The surface this nanobody covers on transcription elongation factor GreAB from Mesonia is largely acidic: a hydrophobic strand runs between two glutamate- and aspartate-rich stretches, with a tyrosine-bearing loop nearby.

Target sequence: MKYGSHIIEKKEYVYMKRLLNISGYDHTLAHKMALEKLALKLEDSIIVDEEEMPADIVRLNSKLIIKSISNSSTMPLQIVIPMEEDLRNQKLSVLSPLPVALIGYSEGDIVALAFTNETTASYVIQKVKQDIEAHKIDIPI

Starting nanobody: QVQLVESGGGLVQAEGSLRLSCLVSGDIFSVGFLGWYRQAPGKQREFVARIVGEDNTKYADSVRGRFTISKDNSKKTLYLQMGSLQPEDTAVYYCRLRFRDDYWGQGTQVTVSS

Modelled complex:
């Protein structure tokens, strides 16, 4: 973990806390576990202002390339708010298991995603690209 | 208890140089976001520079190329080397540490005369 902790921008922190408060209605076990993991991550993160944010942190609207350690396959994805989820275009909701595991990590970090069947997938965050316009104050609250 | 103490402020002529220091008491110096902010009279406090990890730095556009932020983990001291100083750099300069909590120093006055 490059910075020794997860790093989250203050407005994004407030937004994700709000999502957790209104999203407890989903009935899937995997989604419920993802919400619990996100809540724990937000509690243990360093919260910073936009001016302080490192450019290589995985955050809302980040475009990523991740690489599976076990089979070396790569996967592009973008982390988006739930309303913008579009799996056909690799836009994954921030409340989904993989985005929850990735948020707050940095380029070069190794992230583990545990499956229910005894296995863990490990990924390297190879590339993080930020959308500067999308990091403005206008994230829906 | 974490405390931040700035030093090295003073009066300097335009185009001059000054080095600010911030001594941090506490265990979280090496793991936090360490930064400098400044506040000129009648203005809002503004970001100057921050360092996180070993050498990840970021600067406000107004100081890029003139100021250099650095730290010494063994001395628990944050530095701001200010060069090519101008009258508009006149402000109270504050040290800041971000970790779980938000910590500020008391400030040190920098005055740049023309």
């Amino acid at each position: 973990m490059k910075y020794g902790s997860h790093i989250i921008e203050k407005k994004e922190y407030v937004y994700m806390k709000r999502l957790l408060n209104i999203s407890g209605y989903d009935h899937t076990l995997a989604h419920k576990m993802a919400l619990e993991k996100l809540a724990l991550k937000l509690e243990d993160s360093i919260i910073v202002d936009e001016e302080e944010m490192p450019a290589d942190i995985v955050r809302l609207n980040s475009k990523l390339i991740i690489k599976s350690i076990s089979n070396s396959s790569t996967m592009p994805l973008q982390i988006v708010i739930p309303m913008e989820e579009d799996l056909r275009n690799q836009k994954l909701s921030v409340l989904s298991p993989l985005p929850v595991a990735l948020i707050g990590y940095s380029e070069g970090d190794i992230v583990a995603l545990a499956f229910t069947n005894e296995t863990t997938a490990s990924y390297v965050i190879q590339k993080v690209k930020q959308d500067i316009e999308a990091h403005k104050i206008d994230i829906p609250i | 208890q974490v405390q931040l103490v700035e030093s090295g402020g003073g009066l300097v002529q335009a185009e001059g140089s000054l080095r600010l220091s911030c001594l941090v008491s506490g265990d979280i110096f090496s793991v936090g976001f360490l930064g400098w902010y400044r506040q000129a009279p009648g203005k809002q406090r503004e970001f100057v520079a921050r360092i996180v990890g070993e050498d990840n730095t970021k600067y406000a556009d107004s100081v890029r190329g003139r100021f250099t932020i650095s730290k010494d983990n063994s001395k628990k001291t944050l530095y701001l080397q200010m060069g090519s100083l101008q009258p508009e750099d006149t402000a109270v300069y504050y040290c800041r540490l971000r970790f779980r909590d938000d910590y500020w120093g008391q400030g040190t006055q920098v005055t740049v005369s023309s």

Structures and outcomes here are computed, not measured, with each effect reflecting how a prediction rates the interface. Numbering is sequential along each chain, not by an antibody scheme. Every mutation is in the nanobody, and the parent is the best design so far.

Q: What does Asn56Ser do in CDR2?

A: The mutant ranks lower than the parent. Asn56 lies against target Tyr3 and hydrogen-bonds to it, whereas serine only grazes that residue, probably because its reach is shorter.

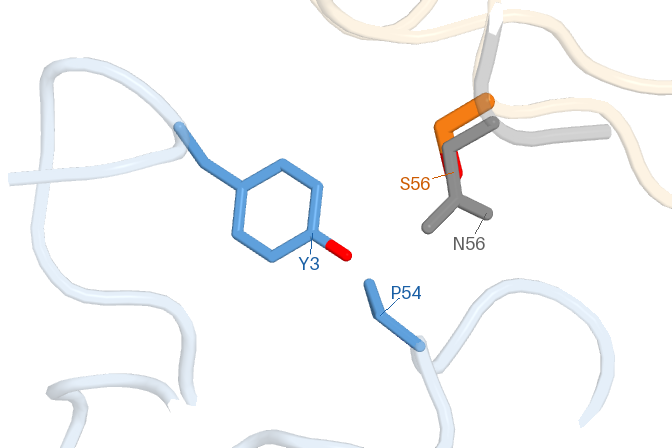
Asn56Ser beside target Tyr3 and Pro54, with the old side chain gray, the new one orange and target residues blue. Dashes in these pictures mark polar contacts in a single prediction; the discussion ignores those that don't recur across predictions.

Q: How does Phe33Trp in CDR1 fare with Arg50Gly in CDR2?

A: It comes out behind in the prediction. Phe33 rests on target Ile7, Ile46, Val48, Glu52 and Pro54, and Arg50 hydrogen-bonds to the backbone of target Glu52. The mutant docks differently, with Trp33 against target Met83, Glu84, Ile139 and Pro140, and Gly50 hardly in contact. Either the larger ring or the missing arginine could explain the move.

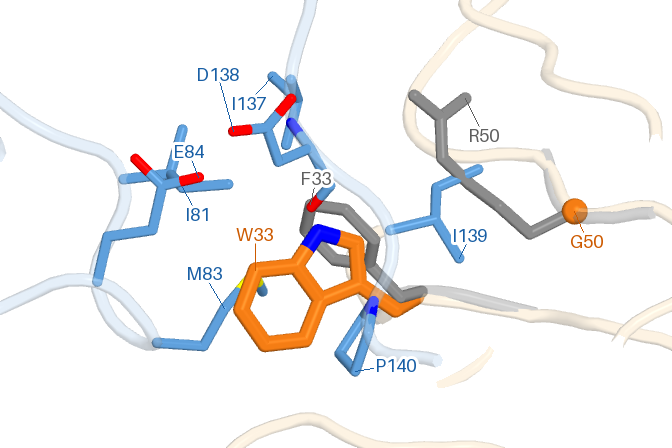
Phe33Trp and Arg50Gly near target Met83, Glu84, Ile139 and Pro140, with the parent overlaid on the mutant's pose.

Q: What about Arg98Met with Phe99Gly in CDR3?

A: This pair ranks far lower. Arg98 forms salt bridges with target Asp49 and Glu52 and a hydrogen bond to the backbone of target Ile47, while Phe99 covers target Ile46. The mutant has no reliable placement, plausibly because both a charge and a hydrophobic contact are removed.

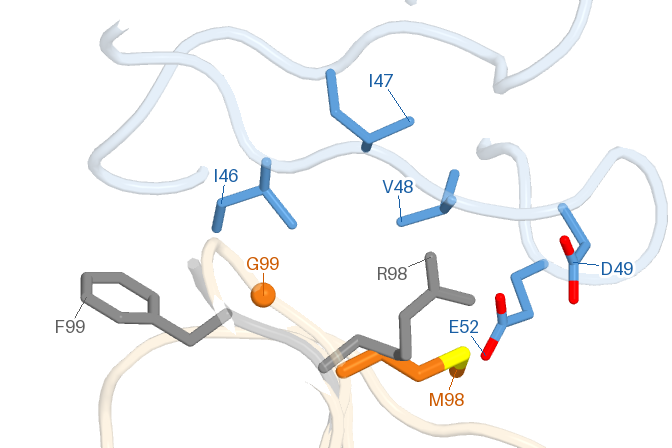
Arg98Met and Phe99Gly overlaid on the parent's pose, near target Ile46, Ile47, Asp49 and Glu52.

Q: How does Asn56Met compare?

A: It falls far behind in the prediction, and its position on the target is uncertain. Methionine is longer and nonpolar, so it may fit poorly where asparagine hydrogen-bonds to target Tyr3.

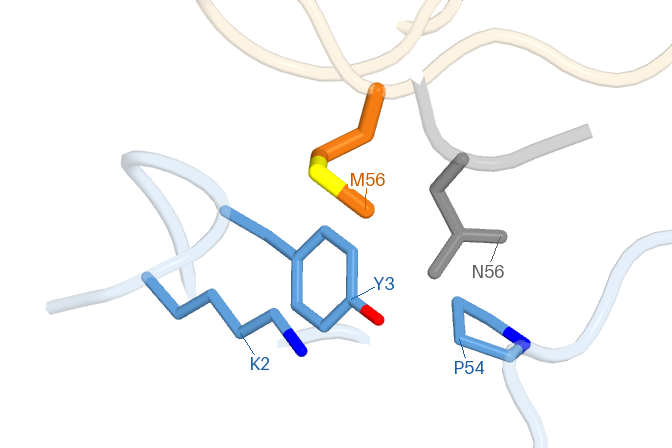
Asn56Met with target Lys2, Tyr3 and Pro54.

Q: What follows from Arg96Pro and Phe99Trp in CDR3?

A: The mutant ranks much lower, with no dependable docking. Proline cannot make the salt bridges from Arg96 to target Asp49 and Glu52 and may distort the backbone, while tryptophan adds bulk over target Ile46. Their effects cannot be separated.

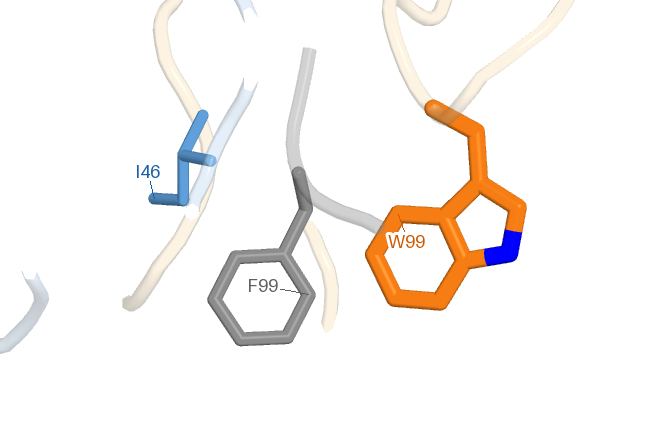
Phe99Trp overlaid on the parent's pose, beside target Ile46.

Q: And Val31Ile in CDR1 together with Phe99Leu?

A: The prediction puts them far behind and cannot place the nanobody with confidence. Val31 only brushes target Tyr3 and Ile46, whereas Phe99 sits against the latter. Losing the flat ring may matter, but the larger residue at 31 could too.

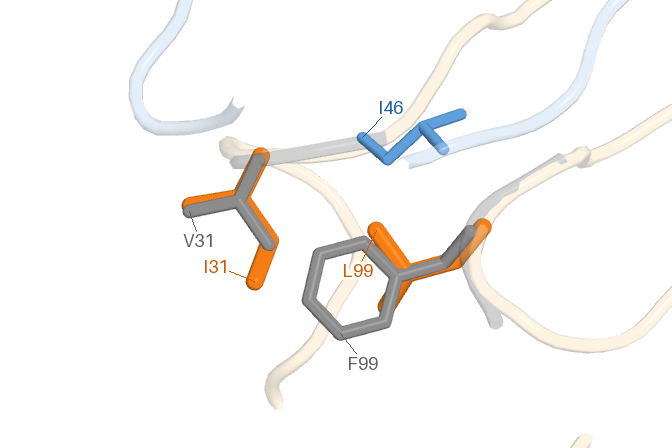
Val31Ile and Phe99Leu around target Ile46.

Q: What does Val31Gln do?

A: It comes out ahead in the prediction and becomes the parent. Valine's faint contacts with target Tyr3 and Ile46 give way to a faint one with Ile46 alone. A polar side chain may suit this peripheral spot, but the contacts do not explain the gain.

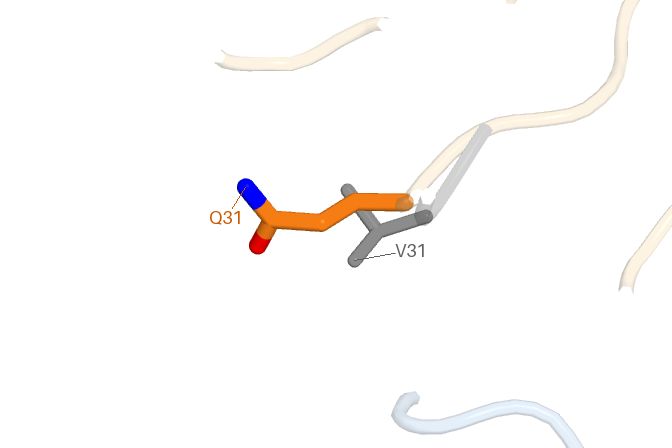
Val31Gln, with no target residue near enough to draw.

Q: How do Phe33Leu and Asn56Ser fare together?

A: They rank higher, and both join Gln31 in the new parent. Of the broad patch under Phe33, leucine keeps only target Glu52, while Ser56 lies against target Tyr3 without asparagine's hydrogen bond. Serine alone ranked lower earlier, which hints that leucine helps, but that was before Val31Gln, and leucine is not tested alone. The reduced contacts offer no clear explanation.

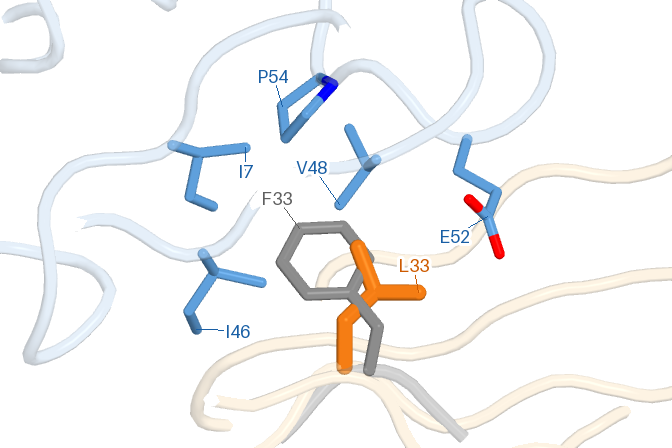
Phe33Leu among target Ile7, Ile46, Val48, Glu52 and Pro54.

Q: What is the effect of Arg98His?

A: The mutant ranks far lower. In this parent, Arg98 leans on target Val48 as well as making its salt bridges and backbone hydrogen bond. Histidine, shorter and mostly uncharged, probably cannot span these partners, and no trustworthy complex emerges.

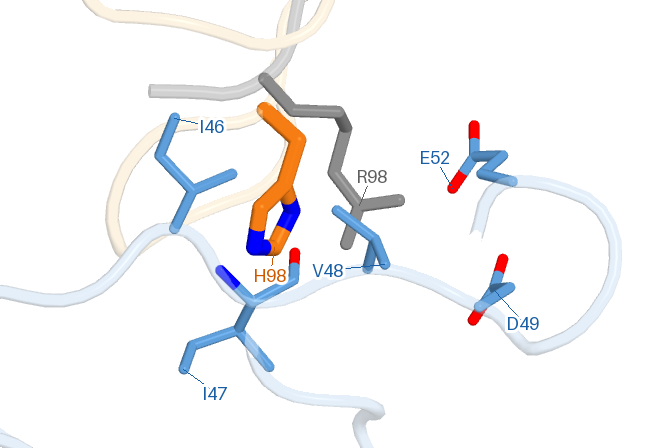
Arg98His facing target Ile47, Val48, Asp49 and Glu52.

Q: What happens with Leu33Phe plus Ser56Pro?

A: The pair lands far behind in the prediction. Leu33 touches target Glu52 and Ser56 touches target Tyr3, but their replacements cannot be located reliably. Earlier parents dock with Phe33, so proline's constraint on CDR2 is a reasonable, unproven suspect.

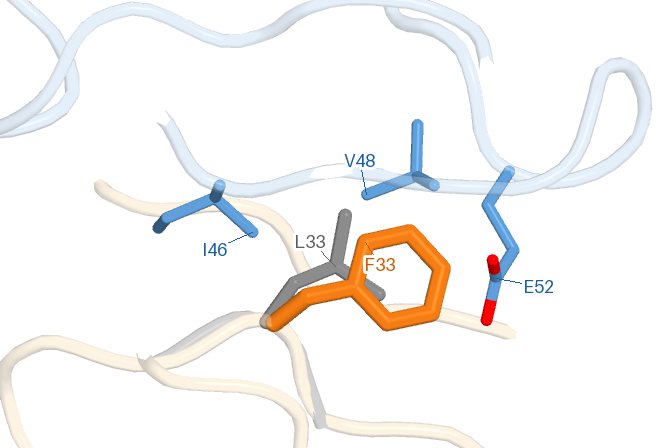
Leu33Phe overlaid on the parent's pose, near target Ile46, Val48 and Glu52.

Q: Where does Val52Ile in CDR2 rank?

A: Lower than the parent. Isoleucine keeps valine's contact with target Tyr3 and adds target Pro54, and nanobody Lys58 gains a hydrogen bond to the backbone of target Met53. These additions leave the drop unexplained.

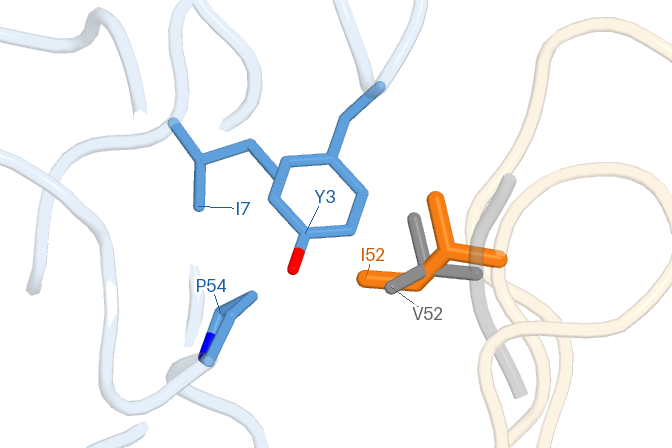
Val52Ile with target Tyr3, Ile7 and Pro54.

Q: What does Arg98Ser change?

A: It comes out behind in the prediction. Serine keeps the hydrogen bond to the backbone of target Ile47 but loses arginine's salt bridges. Nanobody Arg96 also loses its bridge to target Asp49, and Phe99 its packing against target Ile46. New contacts may partly compensate: the Gln31 backbone hydrogen-bonds to target Ser5, Tyr37 does so to target Asp49, and Leu33 meets target Val48.

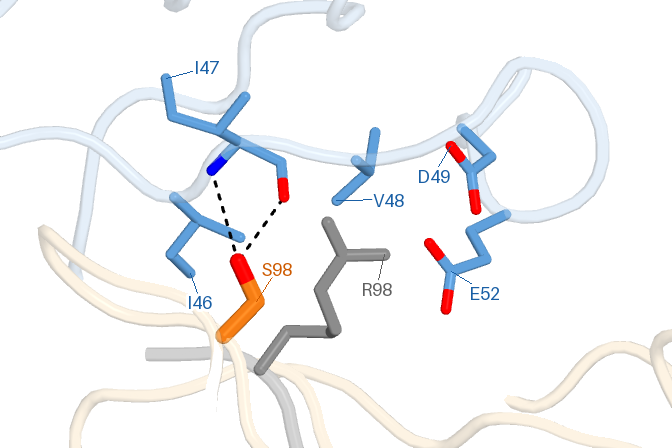
Arg98Ser beside target Ile47, Val48, Asp49 and Glu52.

Q: How about Ser56Ile?

A: It ranks much lower, and the docking is uncertain. Serine fits against target Tyr3, where branched isoleucine may be too bulky or too nonpolar, as methionine seems to be.

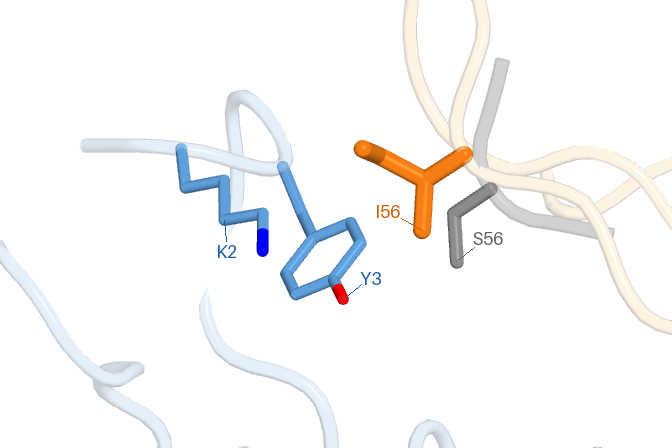
Ser56Ile next to target Lys2 and Tyr3.

Q: What comes of Val52Ile with Gly53Arg, both in CDR2?

A: The prediction places this mutant behind. Ile52 extends valine's contact with target Tyr3 to target Ile7 and Pro54. Where glycine only skims target Tyr3, Arg53 lies against it and hydrogen-bonds to the backbone of target Lys2. The contacts do not account for the result, and since Val52Ile alone also ranks lower, arginine's share is unclear.

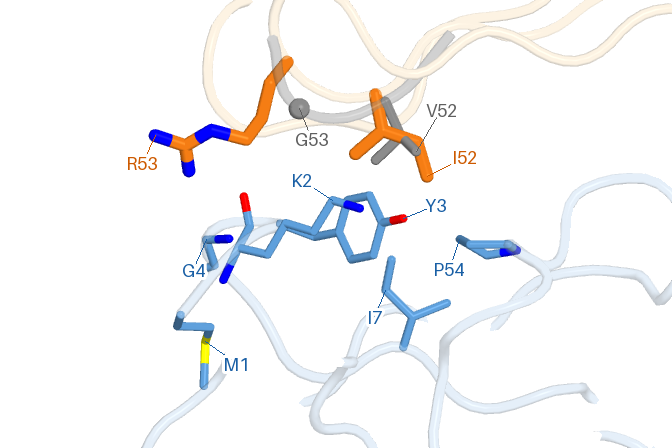
Val52Ile and Gly53Arg with target Lys2, Tyr3, Ile7 and Pro54.

Q: How does Arg100Leu in CDR3 do?

A: It ranks far lower and yields no convincing placement. Arg100 rests against target Asp44 and hydrogen-bonds to its backbone. Leucine's side chain can neither donate that bond nor complement the nearby negative charge, a likely reason for the loss.

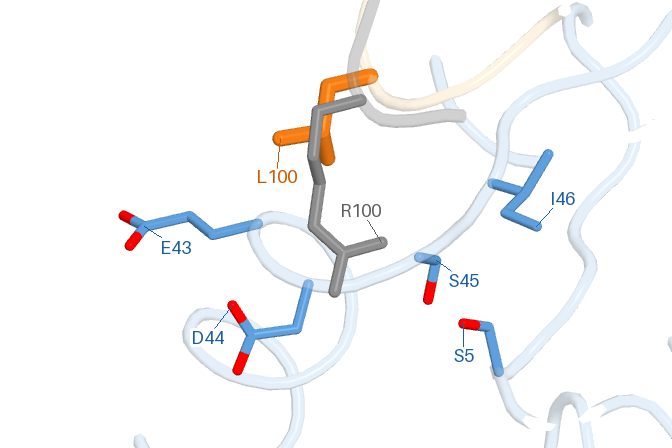
Arg100Leu overlaid on the parent's pose, near target Glu43, Asp44 and Ser45.

Q: And Arg98Leu combined with Phe99Leu?

A: Together they come out far behind in the prediction. Leu98 trades arginine's polar network for contact with target Ile46, which Leu99, unlike phenylalanine, scarcely reaches. Nanobody Arg96 loses its bridge to target Asp49, and a new hydrogen bond from Lys58 to the backbone of target Glu50 apparently cannot make up the difference.

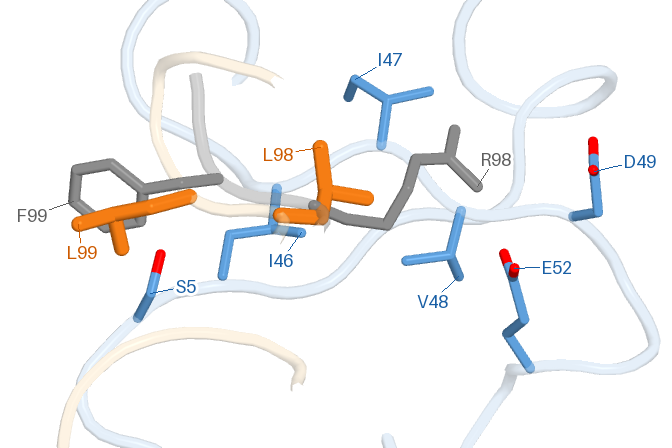
Arg98Leu and Phe99Leu along target Ile46, Ile47, Asp49 and Glu52.

Q: What does Arg98Phe do?

A: This mutant ranks far below the parent, with no credible docked arrangement. A phenyl ring offers neither charge for target Asp49 and Glu52 nor a donor for the backbone of target Ile47, which probably explains the fall.

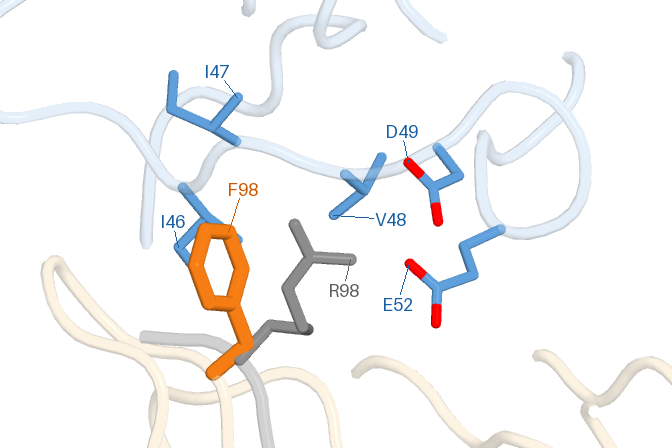
Arg98Phe near target Ile47, Asp49 and Glu52.

The best design carries Val31Gln, Phe33Leu and Asn56Ser. It ranks far higher than the start, and its interface is predicted with moderate confidence.

Final nanobody: QVQLVESGGGLVQAEGSLRLSCLVSGDIFSQGLLGWYRQAPGKQREFVARIVGEDSTKYADSVRGRFTISKDNSKKTLYLQMGSLQPEDTAVYYCRLRFRDDYWGQGTQVTVSS

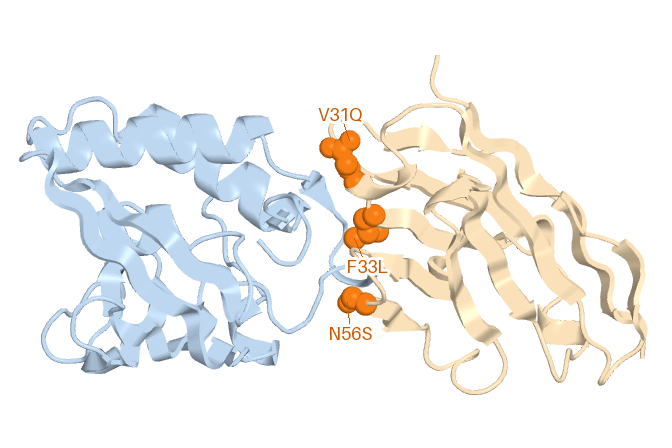
The final complex, with the target pale blue, the nanobody pale orange, and Gln31, Leu33 and Ser56 as orange spheres.

The predictions favor a positively charged CDR3: Arg96 and Arg98 for target Asp49 and Glu52, and Arg100 for the backbone of target Asp44. Phe99 covers target Ile46 and seems worth keeping, though it is only ever changed alongside another residue. Nanobody Arg50 and Lys58, with framework Tyr37 and Phe47, surround target Glu51 and Glu52, but their individual worth is untested.

In CDR1 the predictions prefer polar Gln31, and Leu33 in combination with Ser56. Against target Tyr3, they favor compact CDR2 side chains, Val52 and that same serine. They argue against replacing Arg98 or Arg100 with uncharged residues, placing large hydrophobic residues at 56, and enlarging CDR2 side chains merely to add contacts.